# Mutating a minibinder against an ABM domain-containing protein

The starting design was a 94-residue minibinder that laid its fourth and fifth helices across a patch of helices and a strand on its target, an ABM domain-containing protein from Pseudomonadota.

Target sequence: MTEAIEVTTFRLNGRSCAEFVAANADIDAWLRRQPGFLSRRIAERDDGTIVDVLIWASAEAGRNAAGGIMTEMGQSPVHTMIDQRTVDWTVAPVRHSIV

Starting binder sequence: SKSFEELAKMSPEELLEFMRNPEAYKAVLKEEAKGKDAKGFQRAFFEFMPAAMEKVRQLKDPEDKKELTKLLGEMFKAFLPIQEEMKRREAEAQ

Computed backbone of the complex, before any changes:
């Protein structure tokens, strides 16, 4: 089983990164319950672009969880904070890692 | 077939009835993929899904909410292989 990285980049709709992070409290709890969840890092670029990085035990686990974020967690305010027109979402197998 | 924009303009009850037919929403996905690259198709779908989930919020019957949520999840599962094939074709063209 090959770990996968899920990288999502986007701009926010007039909201700060701190507000976005706070709104993710319920998403974080939900993620911890998902099969294959390993870690999450939310970063902010100098231009305000959010870089949301998750590590999954497999690409399938990451893709399944993305569906649940949109449906099971579809009422989360995070969805309206994101400028959906700017979203770039990628899931790729990890080919090299060091810890 | 219909567009994501047309689906998003439906009443909640109309969208639920439309979504009960997998051939219909799969046709929407295939039509929306035409004329777009994988990134454009992904952005169109990611714009559509929150709008569709708002229709779930507007339904009155809890069982209808559950059903539409499930059907939208199945639509997401149908979206994935289409986008992956588009990405594969784009990589081959490089």
């Amino acid at each position: 089983m090959t770990e996968a990285i899920e990288v999502t980049t986007f701009r926010l709709n007039g909201r700060s990164c701190a507000e976005f992070v706070a709104a993710n409290a319920d998403i974080d709890a939900w993620l911890r319950r998902q099969p294959g969840f390993l870690s999450r890092r939310i970063a902010e670029r100098d231009d305000g672009t959010i870089v949301d990085v998750l590590i999954w035990a497999s690409a399938e686990a990451g893709r399944n969880a993305a569906g649940g974020i949109m449906t099971e967690m579809g009422q989360s305010p995070v969805h309206t904070m994101i400028d959906q027109r700017t979203v770039d979402w990628t899931v790729a197998p990890v080919r090299h890692s060091i810890v | 077939s219909k567009s994501f924009e047309e689906l998003a303009k439906m009443s909640p009850e109309e969208l639920l009835e439309f979504m009960r037919n997998p051939e219909a929403y799969k046709a929407v996905l295939k039509e929306e993929a035409k004329g777009k690259d994988a990134k454009g198709f992904q952005r169109a779908f990611f714009e559509f899904m929150p709008a569709a989930m708002e229709k779930v919020r507007q339904l009155k019957d809890p069982e209808d909410k559950k059903e539409l949520t499930k059907l939208l999840g199945e639509m997401f599962k149908a979206f994935l292989p289409i986008q992956e094939e588009m990405k594969r074709r784009e990589a081959e063209a490089q």

All structures and binding changes here were computed, not measured.

Binder F46, M49 and F76 gathered around target M70, while binder Q42, F46 and L80 met target W89. Binder Q42 and R43 hydrogen-bonded to the backbone of target W89 and V87, respectively. Salt bridges joined binder K39 to target D88 and binder E84 to target R63. Every mutation was made in the binder, and each mutant was compared with its parent, the best design up to then.

## R57->Y

The binder bearing R57->Y was predicted to engage the target less tightly than the parent. On helix 4, the arginine had only grazed target Q75, whereas tyrosine lay against G74 and Q75 and hydrogen-bonded to the Q75 backbone. Binder R43 also gained backbone bonds, though binder P50 lost target Q84. These changes, mostly gains, do not explain the result. R57 stayed.

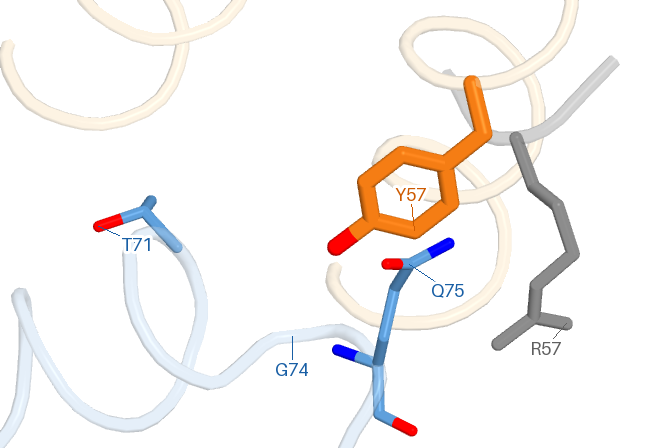
R57->Y near target T71, G74 and Q75, with the old side chain gray, the new one orange and target residues blue. These views use one predicted model apiece and draw its polar contacts as dashes; some don't hold up in repeat predictions, and the text doesn't count them.

## F76->Y

Consider F76->Y, which improved predicted binding. The helix 5 ring kept its place against target A66, G67 and M70, and now also leaned on R63 and hydrogen-bonded to its backbone. Binder R43 picked up target T86 as well. The hydroxyl probably added a polar anchor without sacrificing nonpolar contact. This mutant became the parent.

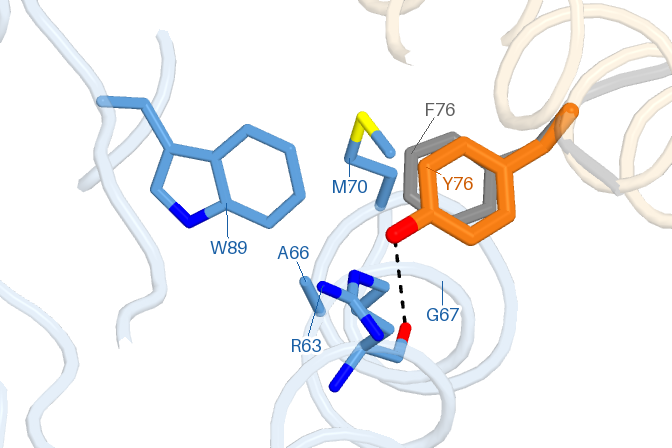
F76->Y among target R63, A66, G67, M70 and W89.

## F45->V and E84->M

F45->V with E84->M likely disfavored complex formation, and by a wide margin. Valine lost the phenylalanine's slight contact with target M70, and methionine still reached target R63 but could not form the salt bridge. Binder R43, F46 and L80 also lost packing against target T86, V87 and W89, respectively. Either the missing charge or poorer support from position 45 could be responsible, and neither mutation was kept.

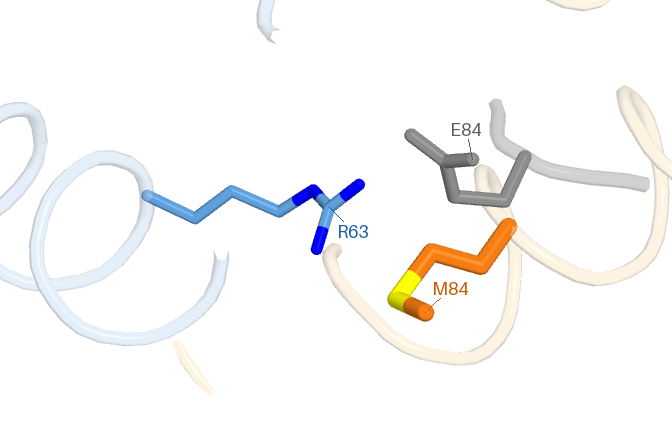
E84->M beside target R63.

## R57->A and Q83->F

The binder bearing R57->A and Q83->F engaged the target more tightly than the parent in the model. Alanine, like arginine, hardly reached target Q75, but phenylalanine on helix 5 turned a glancing contact with target W89 into real packing. Helix 4 gained contacts with target G74, H79 and R85, although binder Q42 lost its bond to the W89 backbone. Aromatic contact with the indole is an attractive explanation, but neither mutation was tested alone. Both were carried forward.

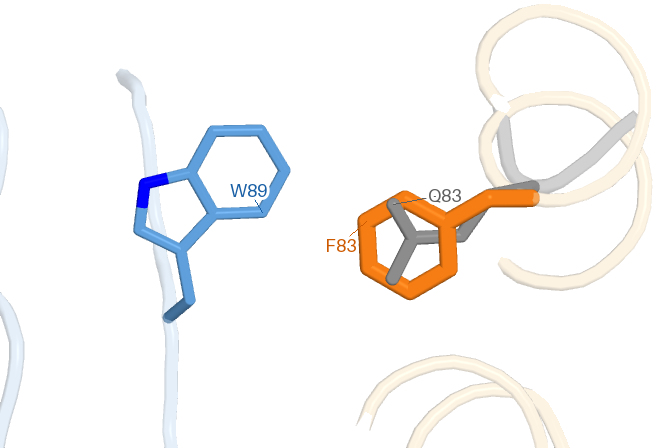
Q83->F beside target W89.

## R43->E

Next came R43->E, which greatly worsened computed binding. In the parent, this helix 4 arginine lay along target R85, T86 and V87, hydrogen-bonded to their backbone and formed a salt bridge with D88. Glutamate merely brushed R85 and V87. Its carboxylate cannot donate hydrogen bonds to carbonyls and would tend to repel D88, which plausibly explains the loss. R43 was retained.

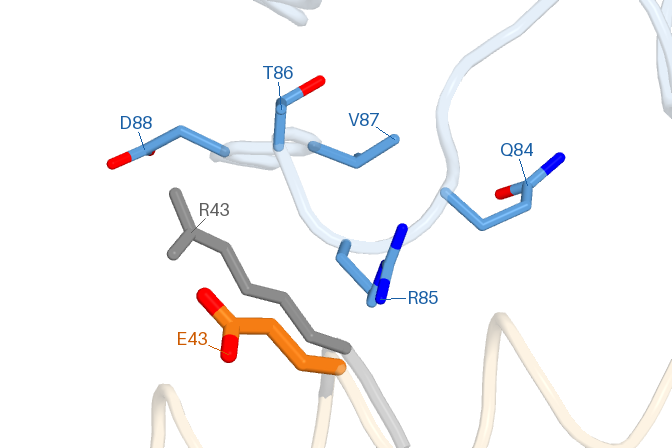
R43->E alongside target Q84, R85, T86, V87 and D88.

## E47->Q, M49->Y, A57->W and Y76->D

Together, E47->Q, M49->Y, A57->W and Y76->D were predicted to disfavor complex formation strongly. The mutant could not be placed reliably on the target, so its contacts are unknown. Binder M49 and Y76 had both covered target M70, and putting a charged aspartate in that nonpolar setting may have been costly, though the other mutations cannot be cleared. The parent stood.

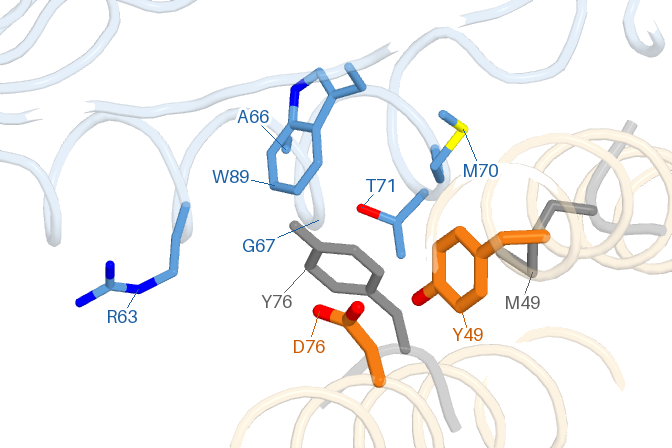
Y76->D and M49->Y with target R63, A66, G67, M70, T71 and W89.

## K39->M, E47->I, A57->V and Y76->Q

The binder bearing K39->M, E47->I, A57->V and Y76->Q was expected to hold the target far less tightly than the parent. No trustworthy arrangement of the complex emerged. The set removed both the charge paired with target D88 and the ring covering target A66, G67 and M70, but the cost cannot be divided among the mutations. All were dropped.

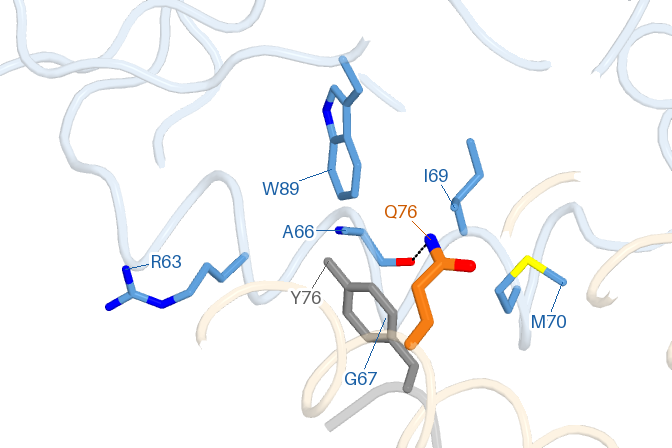
Y76->Q with target R63, A66, G67, I69, M70 and W89.

## Y76->F

Consider the reversion Y76->F, which worsened modelled binding. Phenylalanine still rested on target A66, G67 and M70, but the hydrogen bond to the R63 backbone disappeared, and no other contact changed. Tyrosine had now beaten phenylalanine in two backgrounds, a good reason to infer that the hydroxyl itself mattered. Y76 stayed.

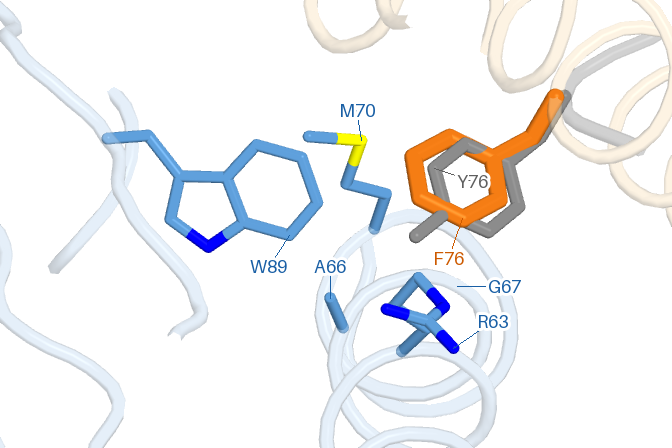
Y76->F among target R63, A66, G67, M70 and W89.

## S3->T

S3->T likely left complex formation about the same. The position lay in a loop near the binder's N terminus, where neither serine nor threonine made lasting contact with the target. The mutation was not adopted.

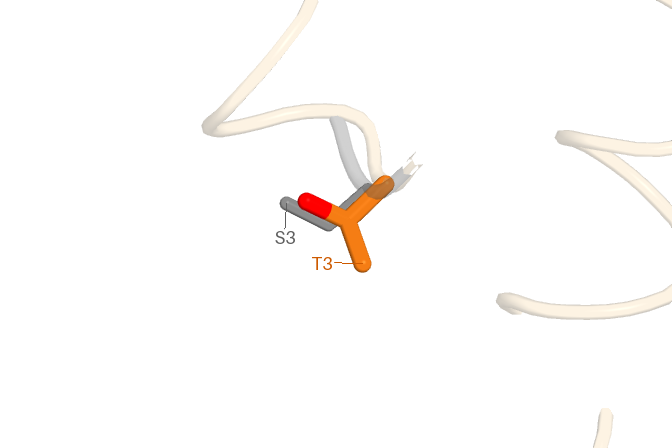
S3->T, with no target residue near enough to be drawn.

## Q42->L, F46->L, E54->R and F79->L

The binder bearing Q42->L, F46->L, E54->R and F79->L was predicted to engage far less tightly than the parent. Binder L42 still met target W89, but L46 lost target M70 and W89, touching Q84 and V87 only. Positions 54 and 79 lost their faint contacts, and binder L80 and E84 let go of target R63. Leucine may have been too small to span the patch that F46 had covered, although this mutant did not isolate that effect. None was kept.

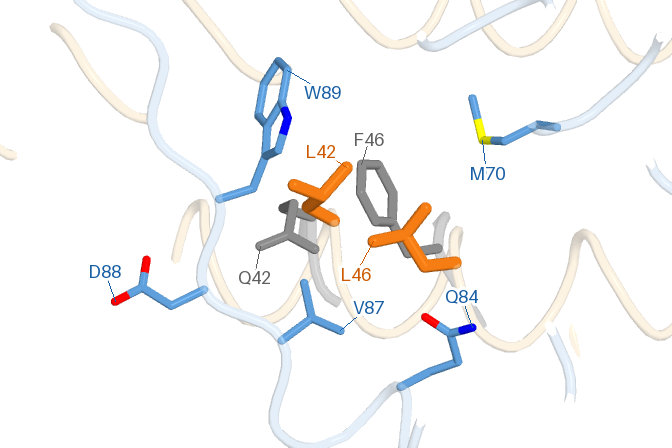
F46->L and Q42->L near target M70, Q84, V87, D88 and W89.

## F45->W, E54->K, Y76->R and F83->L

Take F45->W, E54->K, Y76->R and F83->L, which together sharply worsened predicted binding. The modelled complex was too uncertain to read contacts from. The parent's Y76 ring had rested on target M70 and its F83 ring on target W89, so losing both is one possible cause. The parent was unchanged.

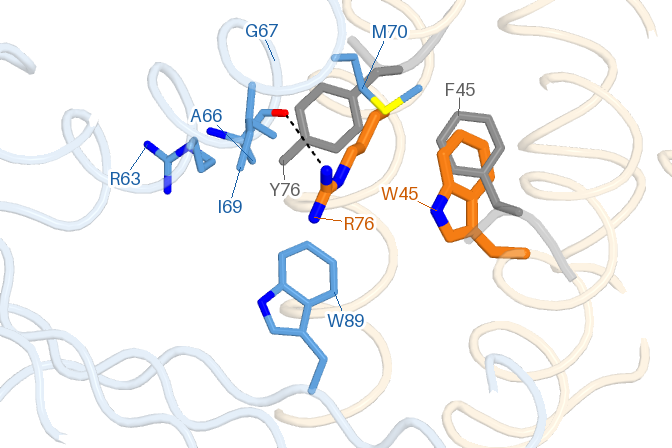
Y76->R and F45->W with target R63, A66, G67, I69, M70 and W89.

## F45->M, F46->T, E47->Q and M53->V

F45->M, F46->T, E47->Q and M53->V, all on helix 4, likely disfavored complex formation heavily. This mutant had no dependable placement either. Binder F46 had spanned target M70, V87 and W89, and binder M53 had reached target T71 and G74. Short, beta-branched replacements might both cover less surface and suit the helix poorly. The set was discarded.

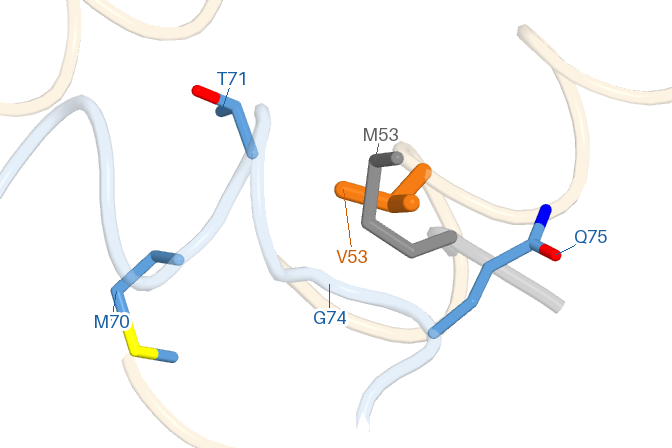
M53->V with target M70, T71, G74 and Q75.

## K39->E and A57->E

The binder bearing K39->E and A57->E was computed to engage far less tightly than the parent, and its position on the target was unresolved. Glutamate at 39 would replace a salt bridge to target D88 with like charges, so repulsion is a reasonable guess. A contribution from position 57, near target Q75, cannot be excluded. Neither mutation was retained.

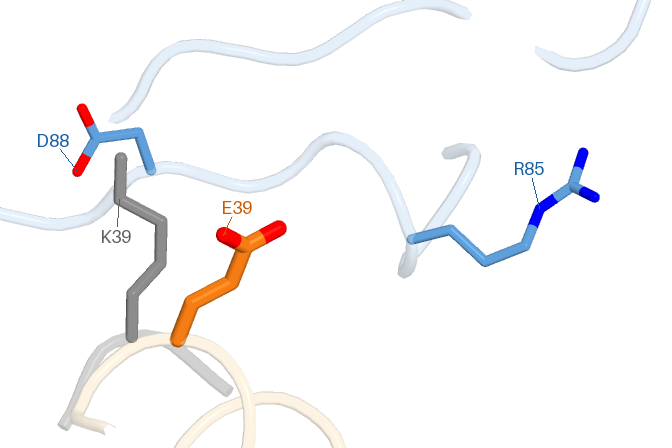
K39->E with target R85 and D88.

## P50->W

Consider P50->W, which weakened predicted binding. The helix 4 proline had contacted target H79, and tryptophan extended this to I69, M70, G74 and Q84. Meanwhile binder F46 lost target V87, and binder E47 lost target Q84. The bulky indole may have won its contacts at its neighbors' expense. P50 remained.

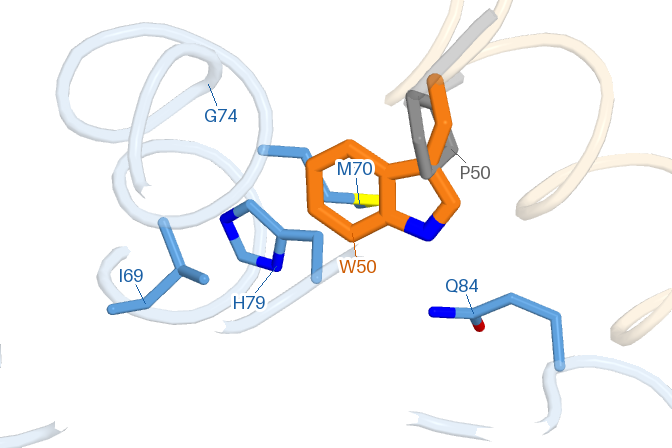
P50->W among target I69, M70, G74, H79 and Q84.

## E47->V, T69->K, G73->L and F79->W

E47->V, T69->K, G73->L and F79->W together likely favored complex formation. Valine kept target Q84 and added R85. On helix 5, lysine met target T71 as threonine had, leucine reached target G67, and tryptophan settled against target W89, which phenylalanine had only skimmed. Binder Q42 gained hydrogen bonds to the backbone of target V87 and W89, while binder K39 lost its salt bridge and binder F46 lost target M70.

The added packing and backbone bonds presumably outweighed those losses, though no single mutation can take the credit. All four passed into the new parent.

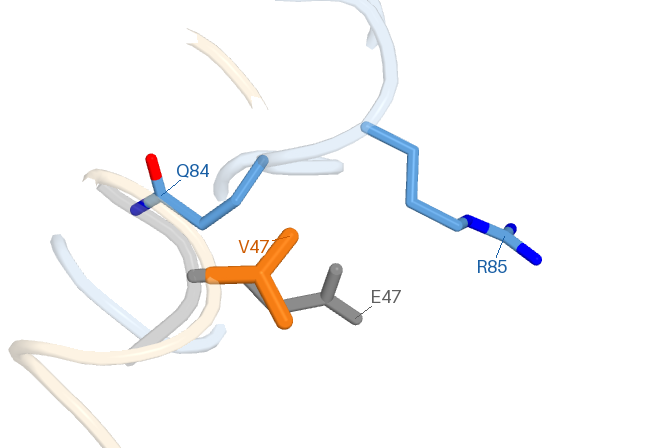
E47->V beside target Q84 and R85.

## F46->Q and P50->Q

The binder bearing F46->Q and P50->Q held the target far less tightly than the parent in the model. Where F46 had pressed against target V87 and W89, glutamine only grazed Q84 and V87. Position 50 traded packing against target H79 and Q84 for a hydrogen bond to the H79 backbone. That bond and a restored salt bridge from binder K39 apparently could not repay the lost nonpolar contact. Both mutations were dropped.

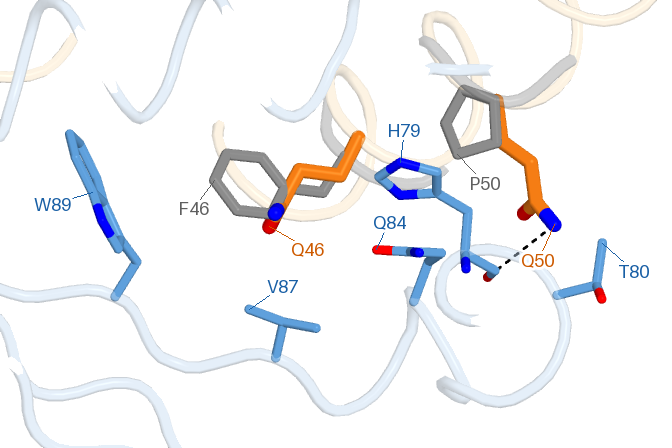
F46->Q and P50->Q near target H79, T80, Q84, V87 and W89.

## K39->M

Then came K39->M, which left predicted binding essentially alone. In this parent the lysine scarcely reached target D88, so there was no salt bridge to lose, and methionine simply rested against the aspartate. The positive charge seemed dispensable in this background, but the parent kept K39.

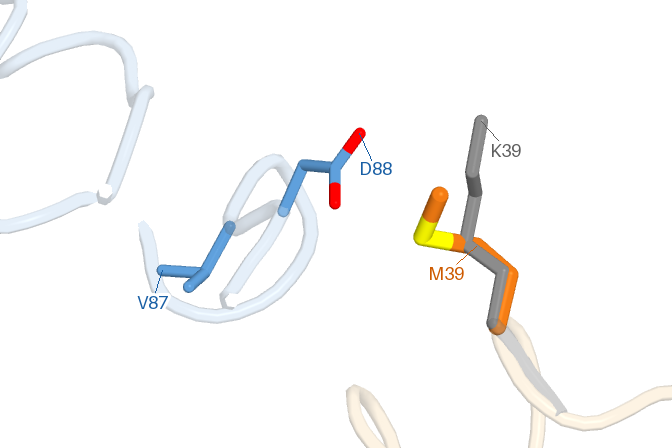
K39->M beside target V87 and D88.

## D61->S

D61->S likely had little effect on complex formation. Neither residue at this binder loop position stayed in contact with the target, which fits the outcome. D61 was retained.

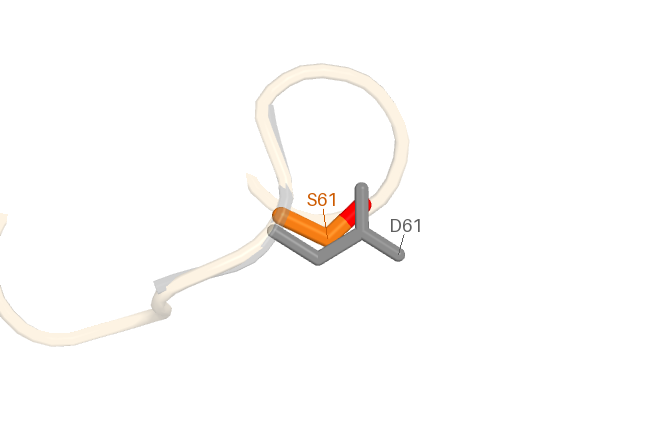
D61->S, with no target residue close enough to show.

## R43->F and A57->Y

The binder bearing R43->F and A57->Y was predicted to engage far less tightly than the parent. Phenylalanine lay against target Q84 and R85 but gave up the arginine's backbone bonds to R85, T86 and V87, and binder V47 lost its contacts too. Tyrosine again met target G74 and bonded to the Q75 backbone. Losing the arginine is the natural suspect, but tyrosine at 57 had also fared poorly alone, so both may have contributed. Neither was kept.

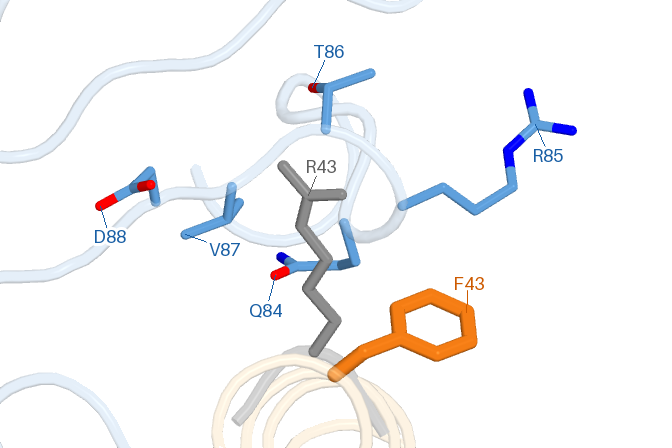
R43->F alongside target Q84, R85, T86, V87 and D88.

## The final design and what the target wants

The best design carried E47->V, R57->A, T69->K, G73->L, F76->Y, F79->W and Q83->F. It was predicted to bind far better than the start, with a confidently modelled interface.

Final binder sequence: SKSFEELAKMSPEELLEFMRNPEAYKAVLKEEAKGKDAKGFQRAFFVFMPAAMEKVAQLKDPEDKKELKKLLLEMYKAWLPIFEEMKRREAEAQ

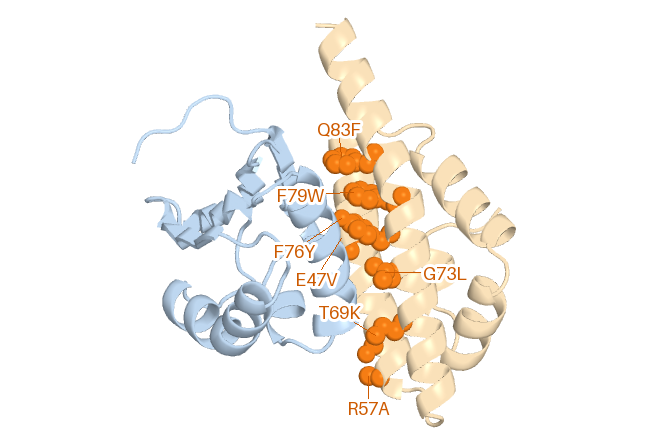
The final complex, with the target pale blue, the binder pale orange and side chains that differ from the start as orange spheres.

The predictions favored a binder that combined hydrogen bonds to the target's backbone with nonpolar cover over target M70 and W89. Single mutations gave the clearest support to arginine at binder position 43, bonding along target R85 to V87, and tyrosine at 76, covering target M70 while bonding to the R63 backbone. Combined mutations suggested aromatic rings at binder 46, 79 and 83 around target W89, methionine at 53 beside target T71 and G74, and glutamate at 84 opposite target R63. Binder V47, A57, K69 and L73 were likewise favored only as members of groups.

The predictions argued against an acid at binder 43 and, less cleanly, at 39, both near target D88. Every mutant that lost the ring at binder 46 or 76 fared far worse, though always with other mutations present. Tryptophan at 50 and tyrosine at 57 each added contacts yet lowered predicted binding, so the models favored leaving those large rings out.